# Antibody variants against a BolA family transcriptional regulator

Target, a BolA family transcriptional regulator: MSETRIAAIRQRLTDALEPSYLEVIDESHLHVGHPGAKDGKGHFRVVISSKQFKGLRPIAQHRLVYDAVADLLETDVHALSIEVR

Starting antibody Fv (heavy chain H: and light chain L:, each numbered sequentially): VH: EVQLVQSGAEVKKPGSSVKVSCKASGGSSNIIYISWVRQAPGQGLEWMGVILRNVGLPNYAQKFQGRVTITADESTSTAYMELSSLRSEDTAVYYCARGKGGSIYPFYWGQGTLVTVSS VL: NFMLTQPHSVSESPGKTVTISCTRSSGRILKNGLQWYQQRPGSAPTTVIYEANKRPSGVPDRFSGSIDSSSNSASLTISGLKTEDEADYYCQSSDKSTGVLVFGGGTKLTVL

Folding the sequences together gives this model.
């Protein structure tokens, strides 16, 4: 369920990163036919700002986001694109 | 089941550039970190940098900042390391390495690419 | 940044046990990202321990790893030494804030 996965992503990111801005968007419709879509996993886009990103290079910012949702990436989320603001 | 295959050995002149490729295949994670590590003759392992291949975001060791460029082509599952302004002390075997299960930490290693810099 | 210090060389007889240390100069040594690599002459490195104490598939159980927080060090222990264990061994850790990876200087293990 897309809304359940959005809520799970929001909760993990909120708990780990205390974001000042957070938007989670289901983009699974843009990837029909992708190998991950066949197993029921979705594609999501995260737009996020957090004080924890201050002073970090982009690769380190991405690592913080991936770490926060690591369990979901194993089960429910095929791809997660990240836009840091 | 993860395999990393690197491009062949190269001989270069001082002042030129070299670009080594690393095709990484297999594994189930869509989060793929590829590190580049070199080893001069008789010396230890030296980390040069890493790329988050699926996004194209690199991070470089300070020693190589300004001379190294790490890039990726996700459509071919290939990462590249380019080292410019070559000097004789850049003679080394250059390895790529991939993490286990989306980890940034080297786990699977390529076969290595010998780059010889001589006049 | 920090340094990882290893003994330059260690030696021991076949059948015996050797321990190779890896001491971190600053910042706390952690299991996460603490790796051990074996490199035989002319070959690429291979991973023998990951996350401080885990063995990859195919690595014999006579290889083990540990951390000692009080000395801020990690150890690779190889029991029942075989001549095929003769190689260079490298530890590796990371700077969490910068994402920089650091290798130890390497230890040459000789099996006499």
């Amino acid at each position: 369920m897309s809304e359940t996965r959005i809520a799970a992503i929001r909760q993990r990111l909120t708990d780990a990163l205390e974001p000042s801005y957070l938007e989670v968007i289901d983009e699974s419709h843009l990837h029909v036919g992708h190998p991950g879509a066949k197993d029921g996993k979705g594609h999501f886009r995260v737009v996020i700002s957090s004080k924890q990103f201050k002073g970090l290079r982009p690769i380190a910012q991405h690592r913080l986001v991936y770490d926060a949702v690591a369990d979901l990436l194993e089960t429910d989320v095929h791809a997660l694109s990240i836009e840091v603001r | 089941e993860v395999q990393l295959v690197q491009s062949g050995a190269e001989v270069k002149k001082p002042g030129s550039s070299v670009k080594v490729s690393c095709k990484a295949s297999g594994g189930s994670s869509n989060i793929i970190y590829i590190s580049w590590v070199r080893q001069a003759p008789g010396q230890g392992l030296e980390w040069m940098g890493v790329i988050l291949r699926n996004v194209g975001l690199p991070n470089y060791a300070q020693k190589f900042q300004g001379r190294v460029t790490i890039t990726a082509d996700e459509s071919t599952s290939t990462a590249y390391m380019e080292l410019s302004s070559l000097r004789s002390e850049d003679t080394a075997v250059y390895y790529c390495a991939r993490g286990k299960g989306g980890s940034i930490y080297p786990f699977y290693w390529g076969q290595g690419t010998l780059v010889t810099v001589s006049s | 940044n920090f340094m990882l210090t290893q003994p330059h060389s260690v030696s021991e007889s076949p059948g015996k046990t050797v321990t190779i240390s890896c001491t971190r100069s600053s910042g706390r040594i952690l299991k996460n990202g603490l790796q051990w690599y074996q490199q035989r002459p002319g070959s690429a490195p291979t991973t023998v321990i990951y996350e401080a104490n885990k063995r990859p598939s195919g690595v014999p159980d006579r290889f083990s790893g540990s951390i000692d927080s009080s000395s801020n060090s990690a150890s690779l222990t190889i029991s029942g030494l075989k001549t095929e264990d003769e190689a260079d061994y490298y530890c590796q850790s990371s700077d969490k804030s910068t994402g920089v990876l650091v290798f130890g200087g390497g230890t040459k293990l000789t099996v006499l």

All structures and changes in binding described here are computed predictions, and none has been checked by experiment.

1. H:G102, in CDR-H3, has no consistent contact with the target. What does H:G102A do? Result: The modelled interaction gets stronger, and this variant becomes the baseline, the design on which further mutations are made. The new methyl group grazes target L73 and H:Y33 gains contact with target Y66, while hydrogen bonds from H:N30 to the target H78 backbone and from the H:Y60 backbone to target R57 are lost. Alanine may help by covering a little hydrophobic surface or by stiffening the loop.

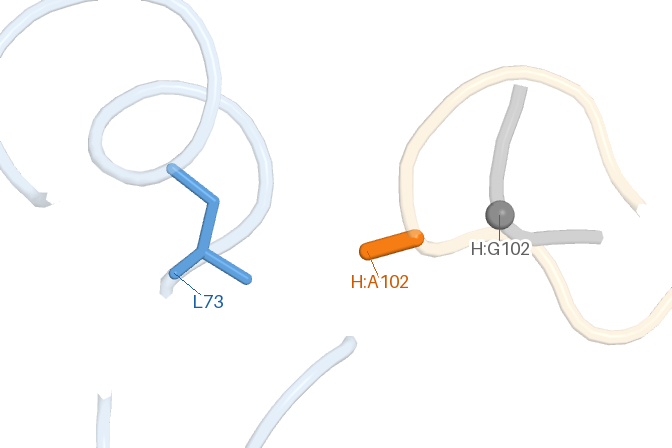
H:G102A beside target L73, with the old side chain in gray, the new one in orange and target residues in blue. Only one of the repeated predictions is pictured each time, with dashes for its possible hydrogen bonds; the text counts only contacts that most of the models share.

2. H:I31 in CDR-H1 rests on target Y66 and L73, and H:L52 in CDR-H2 on target I59, H62 and Y66. How do H:I31L and H:L52F fare together? Result: The modelled interaction is much weaker, so the baseline stays. No reliable bound arrangement emerges. Both residues remain hydrophobic, which suggests that shape matters against this helical surface, but the trial cannot separate their effects.

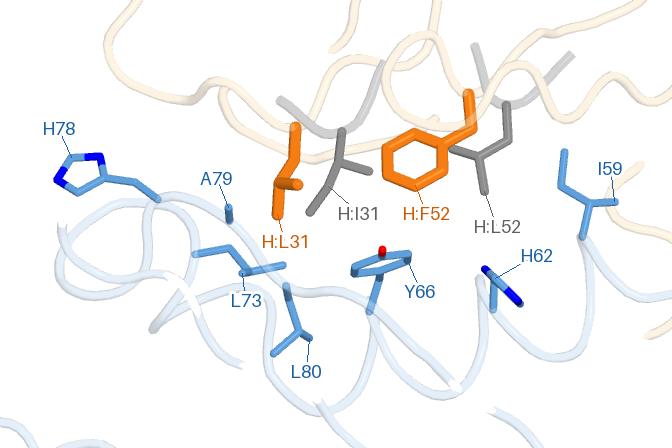
H:I31L and H:L52F, with target I59, H62, Y66 and L73.

3. H:L57 in CDR-H2 lies against target P58, I59 and H62. What follows from H:L57D? Result: The modelled interaction weakens, and leucine is kept. The variant's placement is uncertain, but a likely cost is putting a short, strongly hydrated carboxylate against the nonpolar surface of proline and isoleucine.

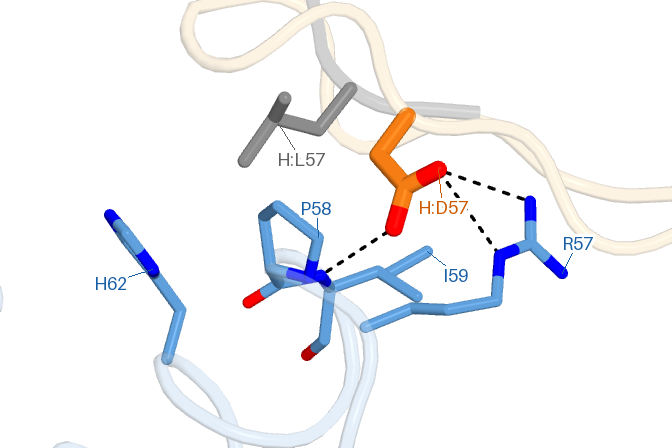
H:L57D, with target R57, P58, I59 and H62.

4. L:S97 in CDR-L3 only brushes target L56, a loop residue. Does L:S97R make a difference? Result: The modelled interaction is about as strong as before, and the mutation is not carried forward. Arginine does lie more fully against target L56. Perhaps that contact only just repays the cost of restraining a long, flexible side chain.

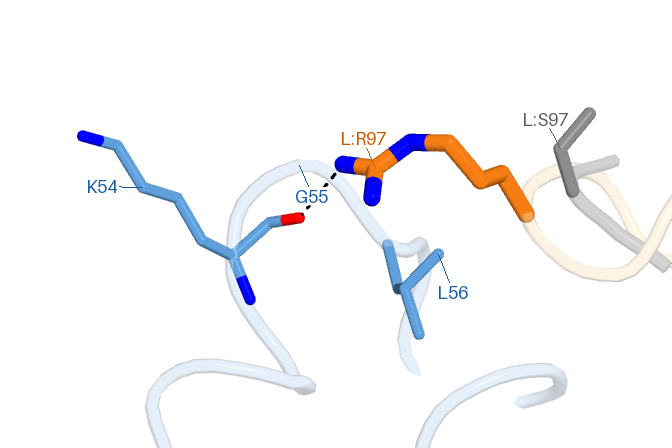
L:S97R, with target K54, G55 and L56.

5. H:L52 touches target I59, H62 and Y66. What happens with H:L52Y alone? Result: The modelled interaction gets far weaker, and the baseline is unchanged. The complex cannot be placed with confidence. These target residues lie on successive turns of a helix, and a rigid phenol ring probably fits poorly in the space that leucine occupies along them.

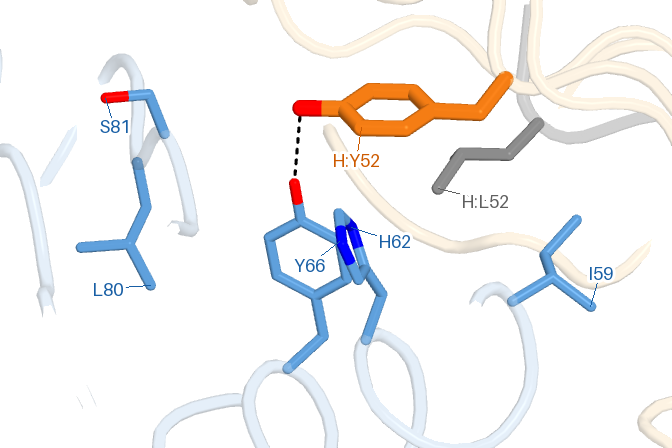
H:L52Y, with target I59, H62, Y66 and L80.

6. H:N59 in CDR-H2 hydrogen-bonds to target R57 and lies against both it and target I59, next to the patch covered by H:L52. What comes of pairing H:L52H with H:N59Y? Result: A much weaker modelled interaction rules the pair out, and no dependable structure shows the new contacts. Histidine brings polarity to a largely hydrophobic site, while tyrosine is unlikely to reproduce asparagine's short hydrogen-bonding reach. Either or both could be responsible.

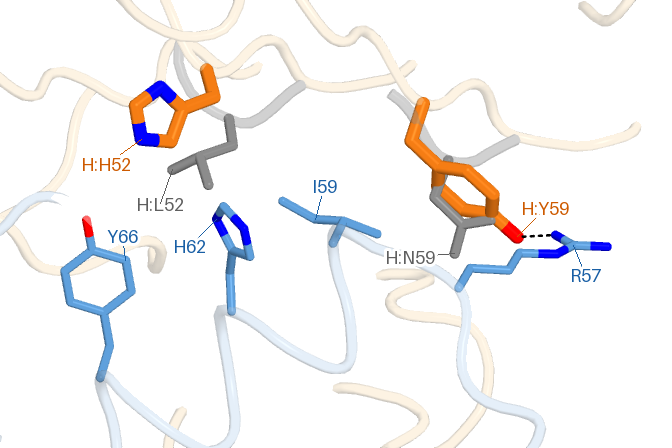
H:L52H and H:N59Y, with target R57, I59, H62 and Y66.

7. How does the site formed by target I59, H62 and Y66 respond when its leucine partner is changed by H:L52W? Result: The modelled interaction weakens sharply, so H:L52 stays. The binding geometry is unresolved. Since tryptophan offers ample nonpolar surface, this trial and trial 5 suggest that size and shape limit what fits here.

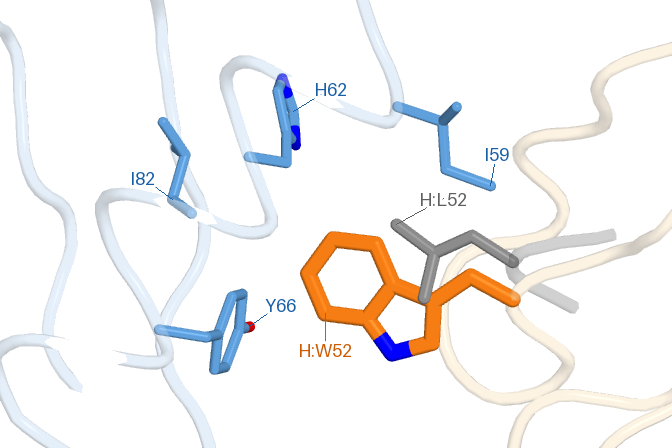
H:L52W, with target I59, H62, Y66 and I82.

8. H:N30 in CDR-H1 sits against H78 in a target loop. What is the effect of lengthening it with H:N30Q? Result: There is little change in the modelled interaction, and the baseline stands. Glutamine hydrogen-bonds to target H78 and touches both it and target A79, while H:Y33 loses contact with target Y66. The gains and the loss may offset each other.

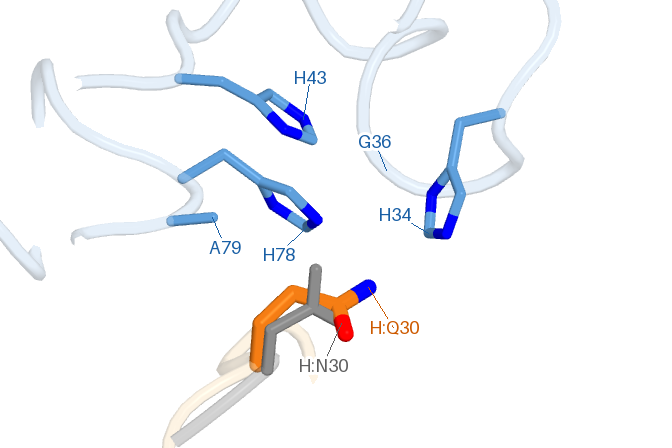
H:N30Q, with target H34, H43, H78 and A79.

9. H:I31 contacts target Y66 and L73. What does H:I31M do on its own? Result: It makes the modelled interaction much weaker and is dropped. No trustworthy pose is available. Methionine is longer and more flexible than isoleucine, so the position may need a compact side chain that branches close to the backbone.

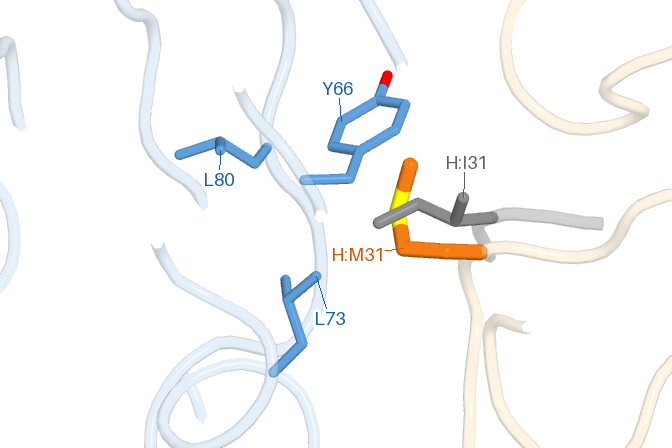
H:I31M, with target Y66, L73 and L80.

10. H:L57 covers target P58, I59 and H62, while H:I104 in CDR-H3 leans on target R63. What happens with H:L57W plus H:I104T? Result: The modelled interaction gets weaker, and neither mutation is kept. The new contacts cannot be read reliably. Tryptophan could crowd the start of the target helix, and threonine could give up nonpolar contact with the arginine, but their shares are unknown.

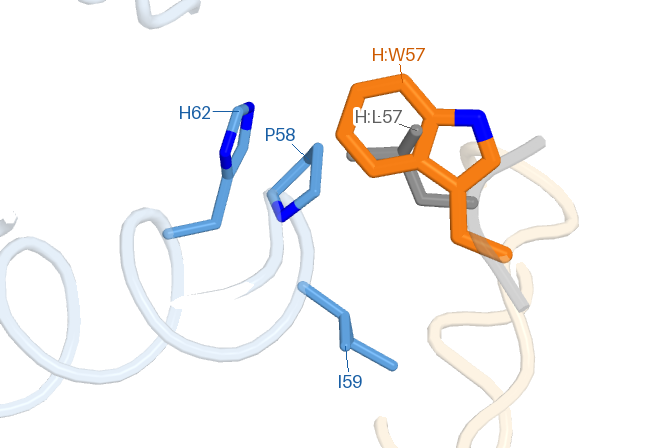
H:L57W, with target P58, I59 and H62.

11. L:S94 in CDR-L3 hydrogen-bonds to target R63. How does L:S94D compare? Result: The modelled interaction strengthens, and L:D94 joins H:A102 in the baseline. The hydrogen bond becomes a salt bridge with target R63. Pairing opposite charges plausibly explains the gain, even though the positive L:K96 now also lies near that arginine.

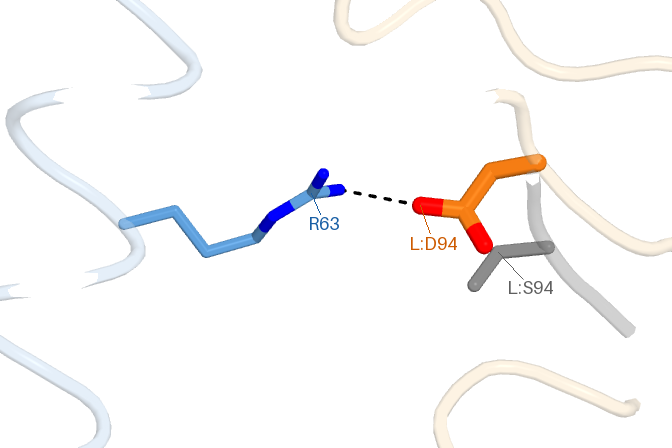
L:S94D, with target R63.

12. In this baseline, H:Y105 in CDR-H3 hydrogen-bonds to target R63, and L:S97 makes a backbone-to-backbone hydrogen bond with target R57. What do H:Y105W and L:S97F do together? Result: The modelled interaction holds roughly level, and the pair is set aside. Both bonds give way to glancing contacts, tryptophan with target R63 and phenylalanine with target L56. H:N59 no longer touches target I59, and L:K96 is no longer close to target R63. Reduced repulsion may balance the losses, or those bonds may have contributed little.

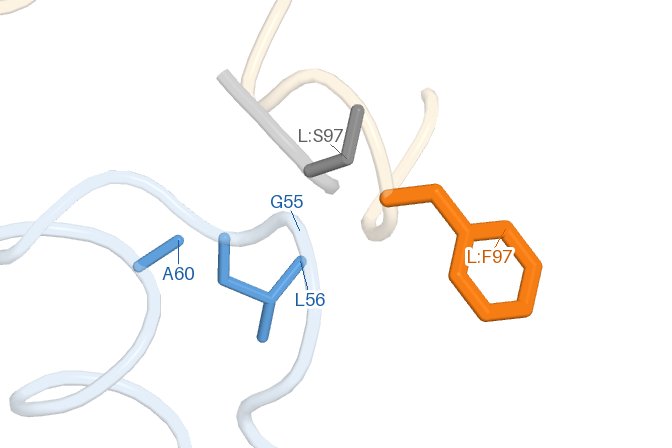
L:S97F, with target G55, L56 and A60.

13. H:Y33 in CDR-H1 lies on target I59 and Y66, and H:L52 currently meets target H62 and Y66. What follows from H:Y33L with H:L52T? Result: The modelled interaction is far weaker, leaving the baseline in place. The variant has no well-defined bound position. Both replacements are smaller and may leave gaps around target Y66, although neither is tested alone.

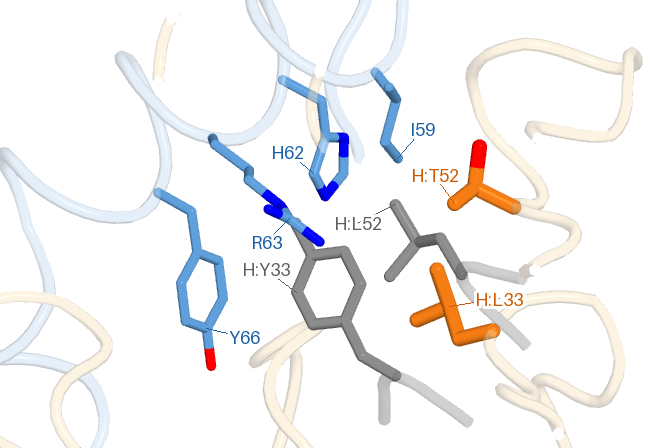
H:Y33L and H:L52T, with target I59, H62, R63 and Y66.

14. H:N30 now touches target H78 and A79, whereas L:N32 in CDR-L1 has no regular partner on the target. How do H:N30S and L:N32K fare? Result: The strength of the modelled interaction is essentially unchanged, and neither is adopted. Serine touches target H78 and hydrogen-bonds to its backbone. Lysine reaches target D67 without forming a salt bridge, which may be why the added charge brings no evident benefit.

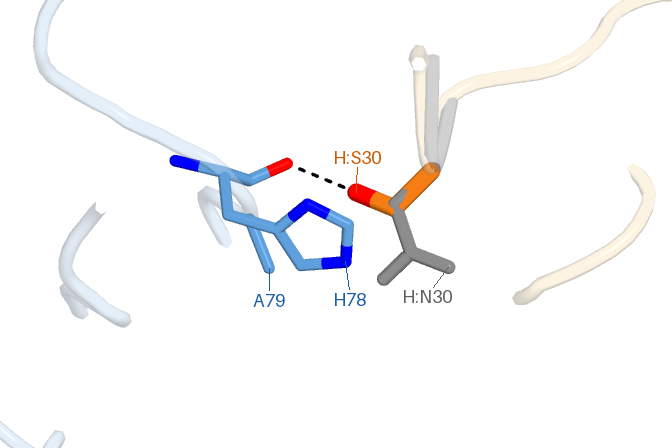
H:N30S, with target H78 and A79.

15. The ring of H:Y33 rests against target I59 and Y66. What is the effect of H:Y33N? Result: The modelled interaction loses a great deal of strength, and tyrosine is retained. The variant's own pose is too uncertain to interpret. A small polar amide probably cannot replace the broad surface that the ring presents to these helix residues.

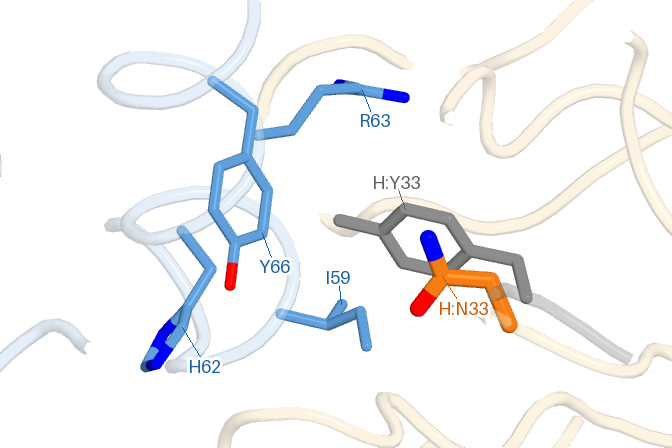
H:Y33N laid onto the earlier design's pose, with target I59, H62, R63 and Y66.

16. H:Y105 hydrogen-bonds to target R63. What happens with H:Y105G? Result: The modelled interaction gets much stronger, making this the new baseline. Glycine has no lasting contact with the target, but L:N32 gains a hydrogen bond to target D67. That bond alone hardly explains so large a change. Removing the ring may relieve crowding or let CDR-H3 bend differently, which would also fit the lack of gain with bulky tryptophan in trial 12.

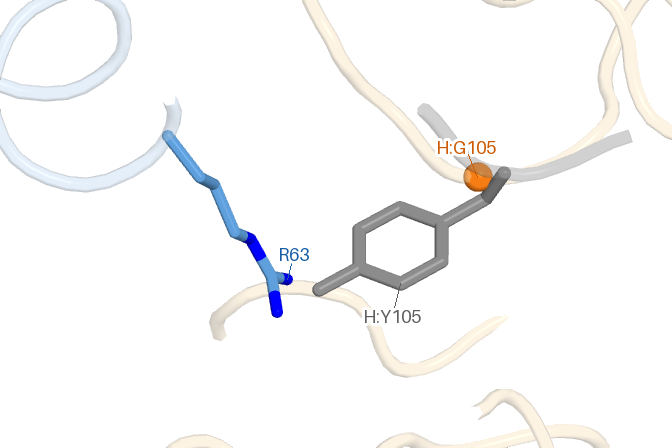
H:Y105G, with target R63.

17. H:I31 now contacts target Y66, L73 and A79, while H:S103 in CDR-H3 makes no stable target contact. What comes of H:I31V with H:S103K? Result: A stronger modelled interaction brings both into the baseline. Valine keeps target Y66 and L73, and lysine forms a salt bridge with target D67. Nearby, H:S28 gains a hydrogen bond to the target L73 backbone, H:S29 settles against target L73 and H78, and H:N30 stops packing against target H78. The gain could come from the charge pair, from closer seating of CDR-H1 around the smaller branched residue, or from both.

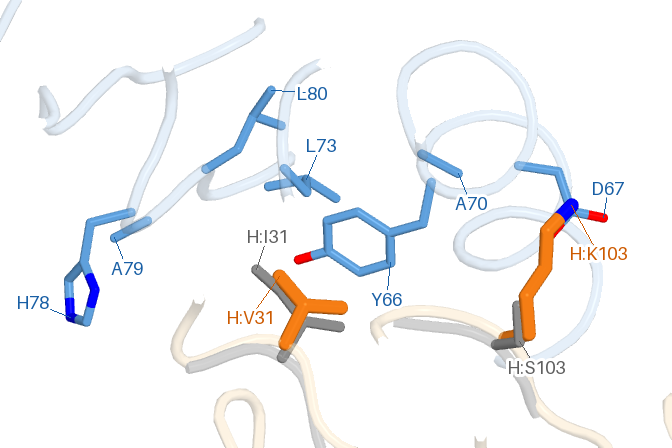
H:I31V and H:S103K, with target Y66, D67, L73, H78 and A79.

18. L:D94 forms a salt bridge with target R63. What does returning to serine with L:D94S do? Result: The modelled interaction stays about the same, and the baseline keeps aspartate. Serine hydrogen-bonds to target R63, L:N32 loses its own hydrogen bond to that arginine, and L:K96 no longer sits near it. Set beside trial 11, this suggests that the value of the salt bridge depends on the surrounding loops, which have since changed.

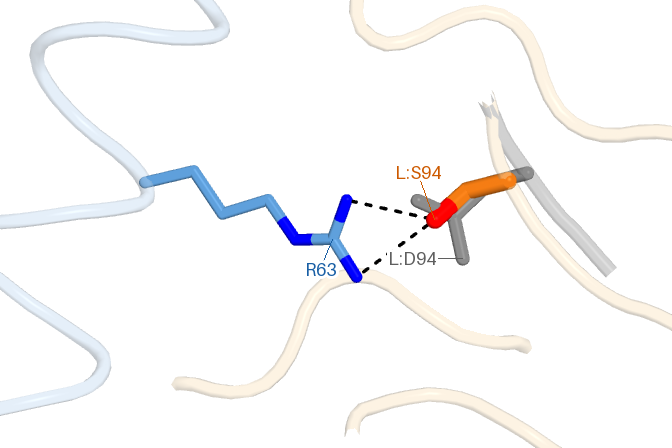
L:D94S, with target R63.

The best design overall is that of trial 17, carrying H:I31V, H:G102A, H:S103K, H:Y105G and L:S94D. Its modelled interaction is much stronger than that of the start, and its interface is predicted with confidence.

Final sequence: VH: EVQLVQSGAEVKKPGSSVKVSCKASGGSSNVIYISWVRQAPGQGLEWMGVILRNVGLPNYAQKFQGRVTITADESTSTAYMELSSLRSEDTAVYYCARGKGAKIGPFYWGQGTLVTVSS VL: NFMLTQPHSVSESPGKTVTISCTRSSGRILKNGLQWYQQRPGSAPTTVIYEANKRPSGVPDRFSGSIDSSSNSASLTISGLKTEDEADYYCQSDDKSTGVLVFGGGTKLTVL

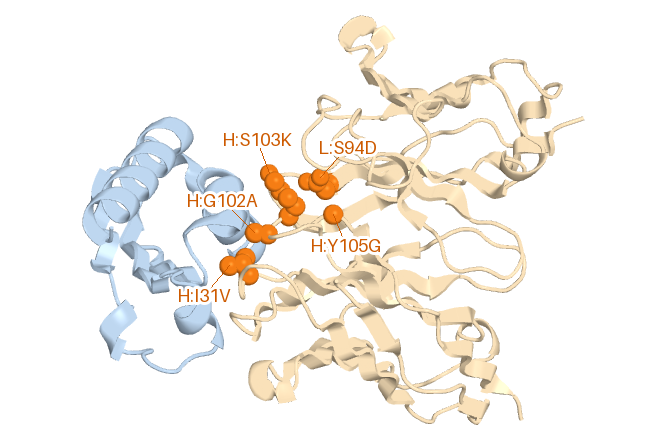
The whole final complex, with the target in pale blue, the binder in pale orange and side chains that differ from the start as orange spheres.

Against this target, the predictions favor a closely fitted hydrophobic surface over the helical residues P58, I59, H62, Y66 and L73. The binder supplies it through leucines at H:52 and H:57, tyrosine at H:33, and a compact, beta-branched isoleucine or valine at H:31. In CDR-H3, they favor alanine at H:102, beside target L73, and especially glycine over tyrosine at H:105, even at the price of a hydrogen bond.

Around that core, the predictions favor polar partners for the target's charges: asparagine at H:59 for target R57, lysine at H:103 for target D67, and aspartate at L:94 for target R63, on which H:I104 also rests. The evidence here is less direct, since H:59, H:103 and H:104 change only alongside other positions, and serine serves about as well at L:94 in the final design. H:30 and L:97 tolerate the substitutions tried, with no predicted gain.

The clearest things to avoid, by these predictions, are large aromatic rings at H:52, methionine at H:31, a small polar residue at H:33 and a negative charge at H:57.